Client: The target is a DUF2764 domain-containing protein: MDKYYFLVAELPTLFFDREPEVTIEYFLSETEKWMSSRDFQILSQVDINNYLTKPQNPRVLRDFQQFESALRTDLARFREAQKQKTDYKPASIPQSLIKEGNPLEIEIKLLELRWKLLDEMQREHHFDLAYLILYYLKLQILQRYMSFSKEKGMEKFQKLYEVIYESGDRKDNGN

The starting nanobody, numbered sequentially along its chain, is: DVQLQASGGGSVQAGGSLRLSCVASQNDAAIQMDGWYRQVPGSQRERVALITPANTHYAGSVEGRFTISRDNAKNSIYLQMNNLKPEDSAVYYCRALGDDPYWGQGTQVTVSS

Here is the predicted structure of the unmutated complex.
């Protein structure tokens, strides 16, 4: 249902390789102000790194998480094959996407792949909760992209890579 | 009925630390604790910290000194407040989201110079 015409009309267009004109803090503040508490709760729980839960609604979130789960499975199998010095052909992504470039270049290509999916999904939505979910996911992609390109990108990428793709015994980082 | 219980307030000298806790009485998937707010008499409540699965966000006045965290097993959120200043004195409230926002009872924080 299209409930958020004025909120969406106030949001700037996002571009994959540019620093966004809005911060996530501003976005969450504006969505909290104008959205129902229930819809904001759903929106605020959206996390690009969450591929293990399988929400039934909204459909765009379920579909994105299914894509992310498949992508991460392929990457894990590819990494395991590299350790065993065997060949692995990814099932869900073109092999050329992960064979060419250094690890940072590959991660940026994977961010762009996610962006393209979100952009295609967003064309089906205009002023609804789904549009805002997809917008928030795009902001989270940009947040990650900017952290690599603005600062010591290789150092941050290496730490992220170890957390995301490495198995084994890590220190507990709980609170 | 809102069943959030905030605790951990008290009096401390400037530079000291306090840890606030907020616990929900039931683990309800429709209710999600997401933040800490504070209120000085005569003012509106202001957001101090927000926690989402993807991000944490802080008011500029507390960034670097306060840390929000979540323990889902205990159905709790926390606010670790370090290097406290007299201007941090306020009643602190936790919030949960649902069909309408829920607020806990406040806990008083007093920081003396």

Consultant: Every structure and binding effect here is a computed prediction, not a measurement.

Client: True or false: Ala29Tyr + Ala30Met + Gly98Ser in the binder strengthens predicted binding.

Consultant: False; predicted binding gets weaker. In the starting design, our parent until something beats it, the Ala30 backbone hydrogen-bonds to target Gln41, and the Gly98 backbone to target Ser37 and Arg38. The variant has no reliable pose, so the cause is unclear.

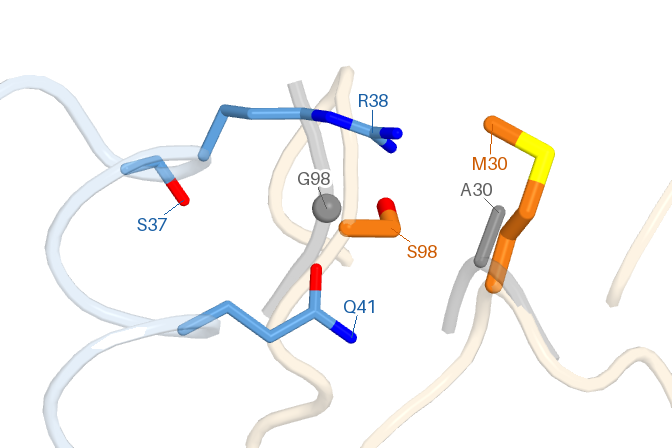
Ala30Met + Gly98Ser overlaid on the parent's pose near target Ser37, Arg38 and Gln41, with old side chains gray, new ones orange and target residues blue. Dashes in these pictures mark polar contacts in a single prediction; the text follows the consensus of the predictions, so the two can differ.

Client: Does Thr52Gly + Asn55Asp + Arg95Lys raise, lower or preserve predicted binding?

Consultant: It lowers it. In the parent's CDR2, Thr52 rests against target Leu28 and Ser44 and Asn55 hydrogen-bonds to target Gln143, while Arg95 in CDR3 forms a salt bridge with target Glu32. Any of these could suffer, but the variant cannot be placed with confidence.

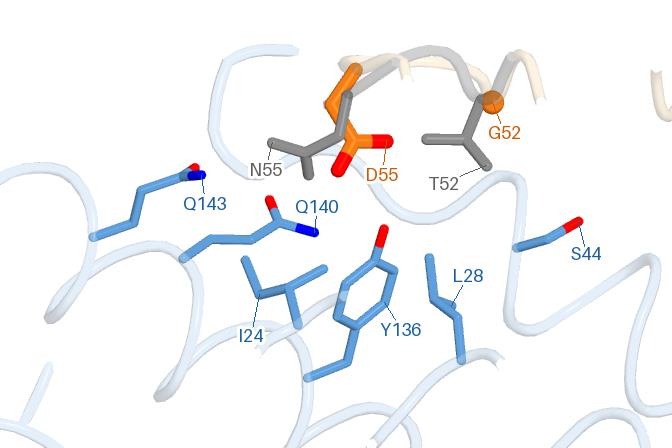
Thr52Gly + Asn55Asp overlaid on the parent's pose near target Ile24, Leu28, Ser44 and Gln143.

Client: Give me a call on Thr52Ile + Asn55His + Asp100Ser: keep, cut or indifferent?

Consultant: Keep; modelled binding improves greatly, making this the parent. Ile52 still meets target Leu28 and Ser44, His55 lies against target Ile24 and Leu28 without the Gln143 bond, and position 100 still only grazes target Ser37. Better coverage of the hydrophobic patch may help, though this trial isolates no substitution.

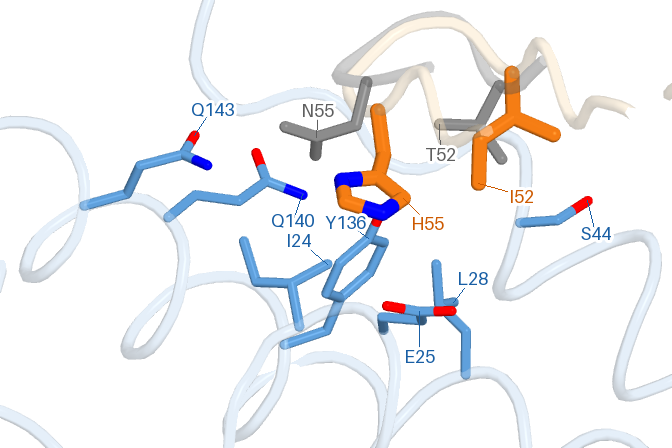
Thr52Ile + Asn55His beside target Ile24, Leu28, Ser44 and Gln143.

Client: True or false: reverting with Ile52Thr would boost predicted affinity.

Consultant: False; predicted affinity drops sharply. Threonine holds on to target Ser44 but loses Leu28, and binder Ala54 parts from target Gln140. In this parent, isoleucine's larger hydrophobic side chain seems necessary to reach the leucine.

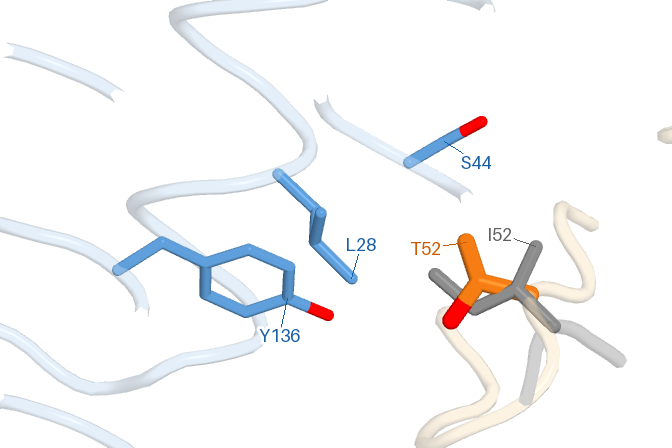
Ile52Thr beside target Leu28, Ser44 and Tyr136.

Client: True or false: Gln32Leu + Ala54Pro + Leu97Phe strengthens binding.

Consultant: False; computed binding is far weaker. The parent sets Gln32 against target Gln45, Ala54 against target Asp47 and Gln140, and Leu97 against target Phe40 and Gln41. Lost polarity, a stiffer loop or extra bulk could each hurt, but no dependable pose distinguishes them.

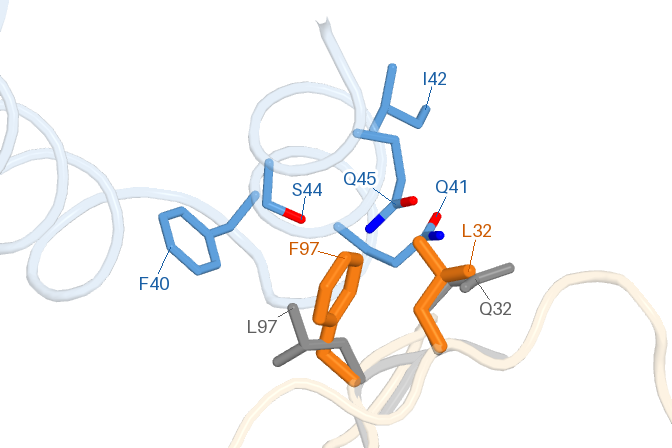
Gln32Leu + Leu97Phe overlaid on the parent's pose near target Phe40, Gln41 and Gln45.

Client: Indicate whether Asp34Asn + Ile52Thr + Pro53Ala raises, lowers or preserves binding.

Consultant: It raises predicted binding and becomes the parent. Ala53 gives up proline's contact with target Asp47 but forms a backbone-to-backbone hydrogen bond with target Ser44, plausibly because alanine has the amide hydrogen that proline lacks. Binder Gln32 also bonds to that serine, and Asn34 brushes target Phe40. Thr52 reaches target Leu28 here, so its earlier penalty may depend on its neighbors. No single substitution can take the credit.

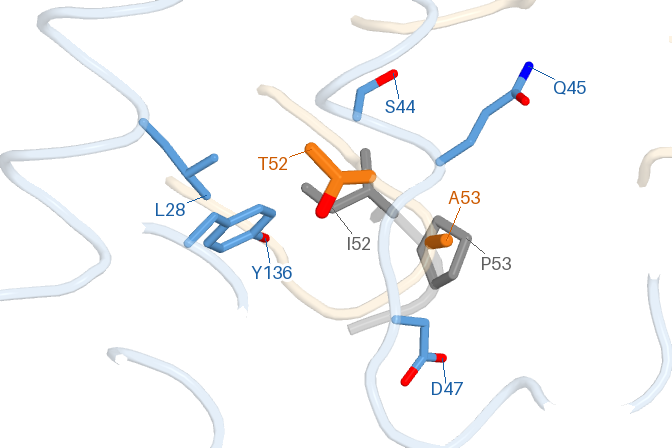
Ile52Thr + Pro53Ala beside target Leu28, Ser44, Gln45 and Asp47.

Client: Keep, cut or indifferent on Leu50Met + Ser100Gln + Pro101Leu?

Consultant: Cut; modelled binding worsens. Met50 adds target Leu28 and Phe40 to the existing Glu32 contact, and Gln100 and Leu101 both engage target Ser37. However, binder Asp99 loses a salt bridge with target Arg38, which may outweigh those gains.

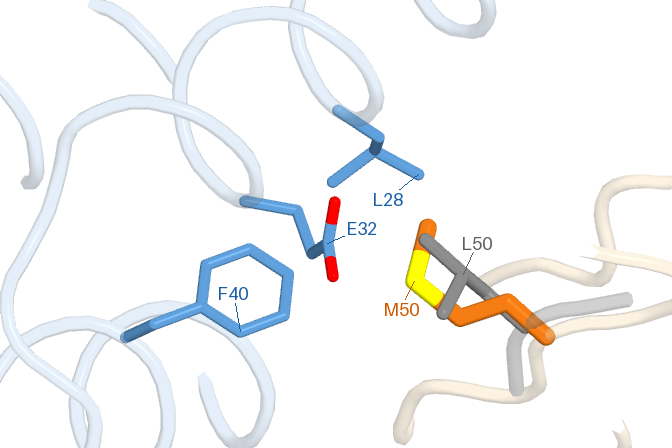
Leu50Met beside target Leu28, Glu32 and Phe40.

Client: True or false: Leu50Tyr + Leu97Thr + Gly98Ser would boost affinity.

Consultant: False; expected affinity falls steeply. In the parent, Leu50 touches target Glu32, Leu97 lies across target Ser37, Phe40 and Gln41, and Gly98 makes its backbone bonds. Tyrosine adds bulk and threonine offers less hydrophobic surface, but without a trustworthy pose these are only possible causes.

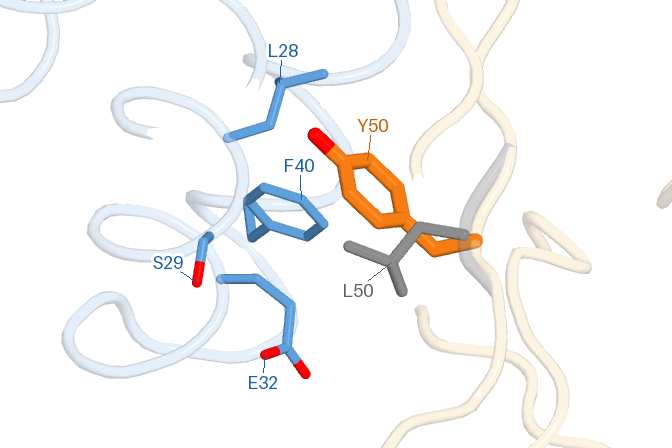
Leu50Tyr overlaid on the parent's pose near target Leu28, Ser29, Glu32 and Phe40.

Client: True or false: Gly98Arg alone strengthens binding.

Consultant: False; predicted binding weakens. The backbone hydrogen bonds to target Ser37 and Arg38 vanish, leaving only glancing contact. Having no side chain probably lets glycine bring CDR3 close to the start of this target helix.

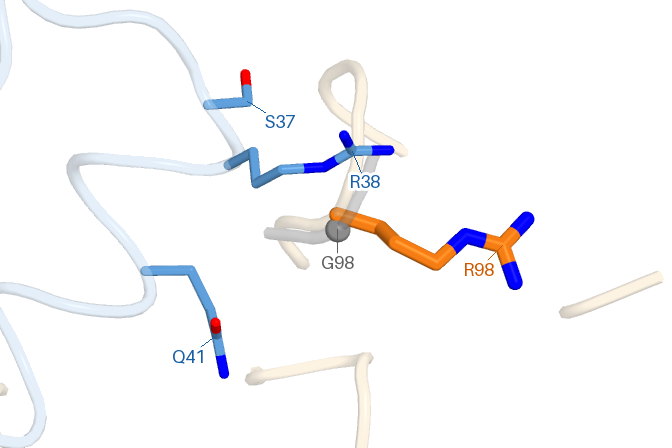
Gly98Arg beside target Ser37, Arg38 and Gln41.

Client: Does Ile31Val + Gly98Ile + Ser100Gly raise, lower or preserve binding?

Consultant: It lowers computed binding greatly. Ile98 loses both of glycine's bonds, Val31 loses a faint contact with target Gln41, and position 100 stays marginal. New hydrogen bonds from binder Arg95 to target Ser37 and binder Leu97 to target Gln41 apparently cannot compensate.

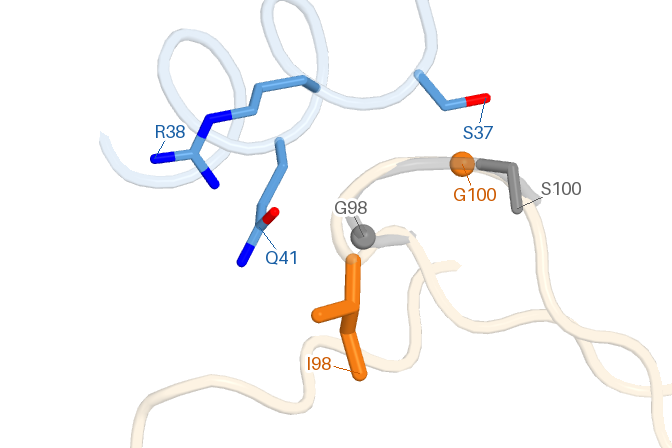
Gly98Ile + Ser100Gly beside target Ser37, Arg38 and Gln41.

Client: Give me a call on His57Ile: keep, cut or indifferent?

Consultant: Keep; predicted binding improves, and this is the new parent. This CDR2 position retains target Glu25 and now reaches Leu28, a natural partner for an aliphatic side chain. Binder Leu50 also settles against target Phe40, and binder Thr52 gains a hydrogen bond to target Tyr136, so some of the benefit may be indirect.

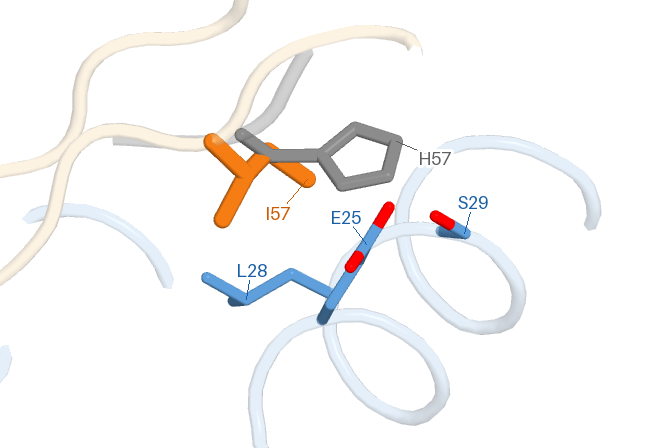
His57Ile beside target Glu25, Leu28 and Ser29.

Client: True or false: Leu50Phe + Leu97Ile + Gly98Leu would boost affinity.

Consultant: False; modelled affinity goes far down. Phe50 spreads onto target Leu28 and Glu32, and Ile97 onto target Ser37. But Leu98 forfeits glycine's backbone bonds, and Thr52 loses its bond to target Tyr136. Extra packing seems a poor trade for those hydrogen bonds.

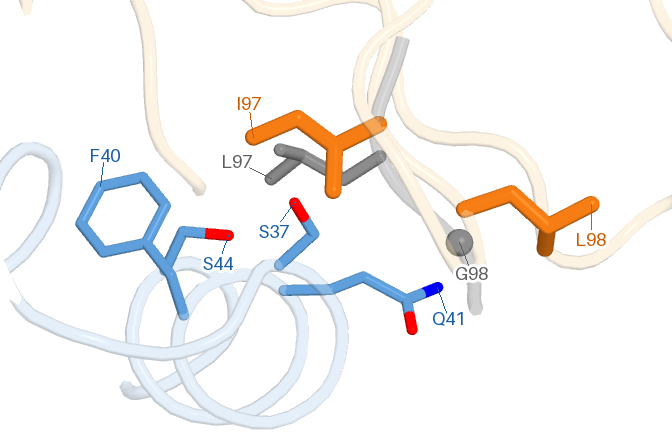
Leu97Ile + Gly98Leu beside target Ser37, Phe40 and Gln41.

Client: True or false: Ala53Pro + Gly98Arg + Pro101Glu strengthens binding.

Consultant: False; predicted binding is much weaker. Pro53 keeps target Gln45 but loses the backbone bond to Ser44, Arg98 again lacks glycine's bonds, and Glu101 merely skims target Ser37. Binder Gln32 shifts from target Ser44 to Gln45, while Thr52 lets go of target Leu28 and Tyr136. The damage appears to span all three loops.

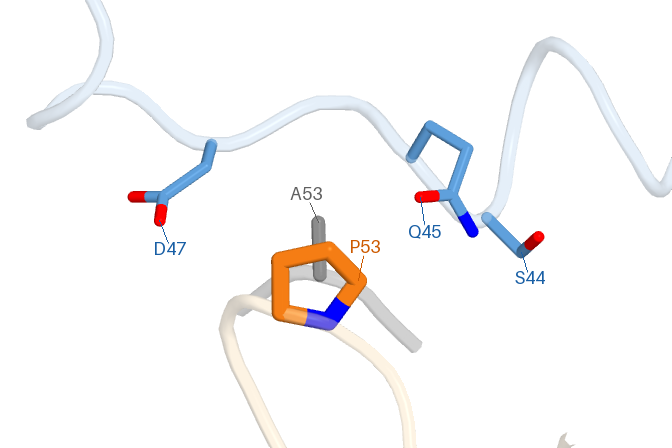
Ala53Pro beside target Ser44, Gln45 and Asp47.

Client: Indicate whether Ala30Gly + Thr52Val + Pro101Met raises, lowers or preserves binding.

Consultant: It lowers expected binding substantially. Val52 adds contact with target Phe40 but has no hydroxyl to bond with Tyr136. Gly30 loses the backbone bond to target Gln41, and binder Ala53 loses its own to target Ser44. These losses likely outweigh gains such as Met101 settling on target Ser37.

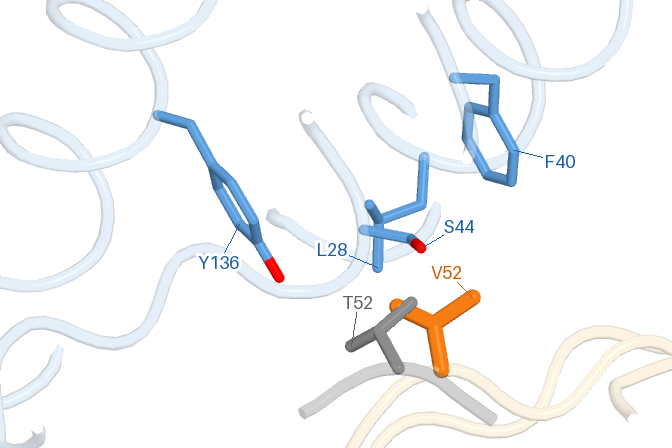
Thr52Val beside target Leu28, Phe40, Ser44 and Tyr136.

Client: Keep, cut or indifferent on Gln32Asp + His55Arg + Arg95Gln?

Consultant: Cut; computed binding is far worse. Asp32 loses the hydrogen bond to target Ser44, and neutral Gln95 the salt bridge with target Glu32. In this parent His55 hydrogen-bonds to target Tyr136 and Gln143, whereas Arg55 pairs with target Glu25 instead. The new salt bridge apparently cannot cover the combined losses.

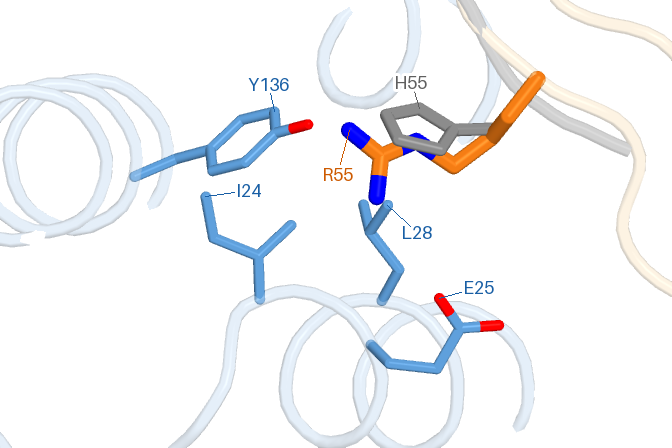
His55Arg near target Ile24, Glu25, Leu28 and Tyr136, with the parent overlaid on the variant's pose.

Client: Which design comes out best?

Consultant: The one carrying Asp34Asn + Pro53Ala + Asn55His + His57Ile + Asp100Ser, with position 52 back at threonine. It is predicted to bind far better than the start, with a confidently modelled interface: DVQLQASGGGSVQAGGSLRLSCVASQNDAAIQMNGWYRQVPGSQRERVALITAAHTIYAGSVEGRFTISRDNAKNSIYLQMNNLKPEDSAVYYCRALGDSPYWGQGTQVTVSS

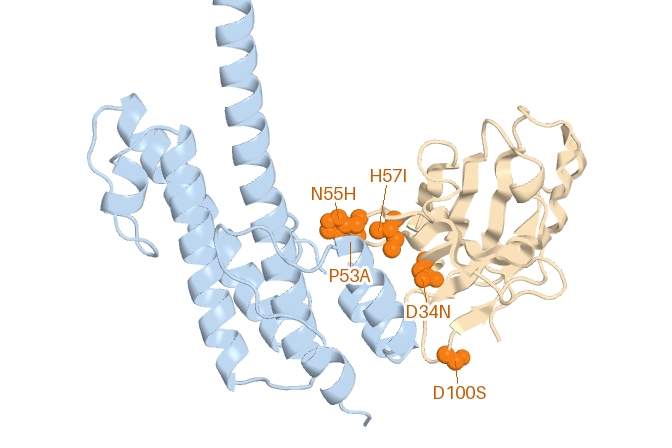
The final complex, with the target pale blue, the binder pale orange and side chains that differ from the start as orange spheres.

Client: What does this target want from a binder?

Consultant: The predictions favor close backbone contact: binder Gly98 with target Ser37 and Arg38, Ala53 with target Ser44, and Ala30 with target Gln41. They favor aliphatic side chains on the hydrophobic surface, with Ile57 on target Leu28, and Leu50 and Leu97 on target Phe40.

Polar partners complete the fit: binder Arg47, Arg95 and Tyr37 around target Glu32, Gln32 at target Ser44, and His55 at target Tyr136 and Gln143. Position 52 depends on context. Isoleucine beats threonine in an earlier parent, while the best design's threonine reaches both target Leu28 and Tyr136.

They argue against replacing Gly98, since every variant doing so fares worse, although only arginine is tested alone. More tentatively, because those substitutions come in groups, they disfavor proline at 53, larger side chains at 50, replacing Arg95, and adding packing at the cost of hydrogen bonds.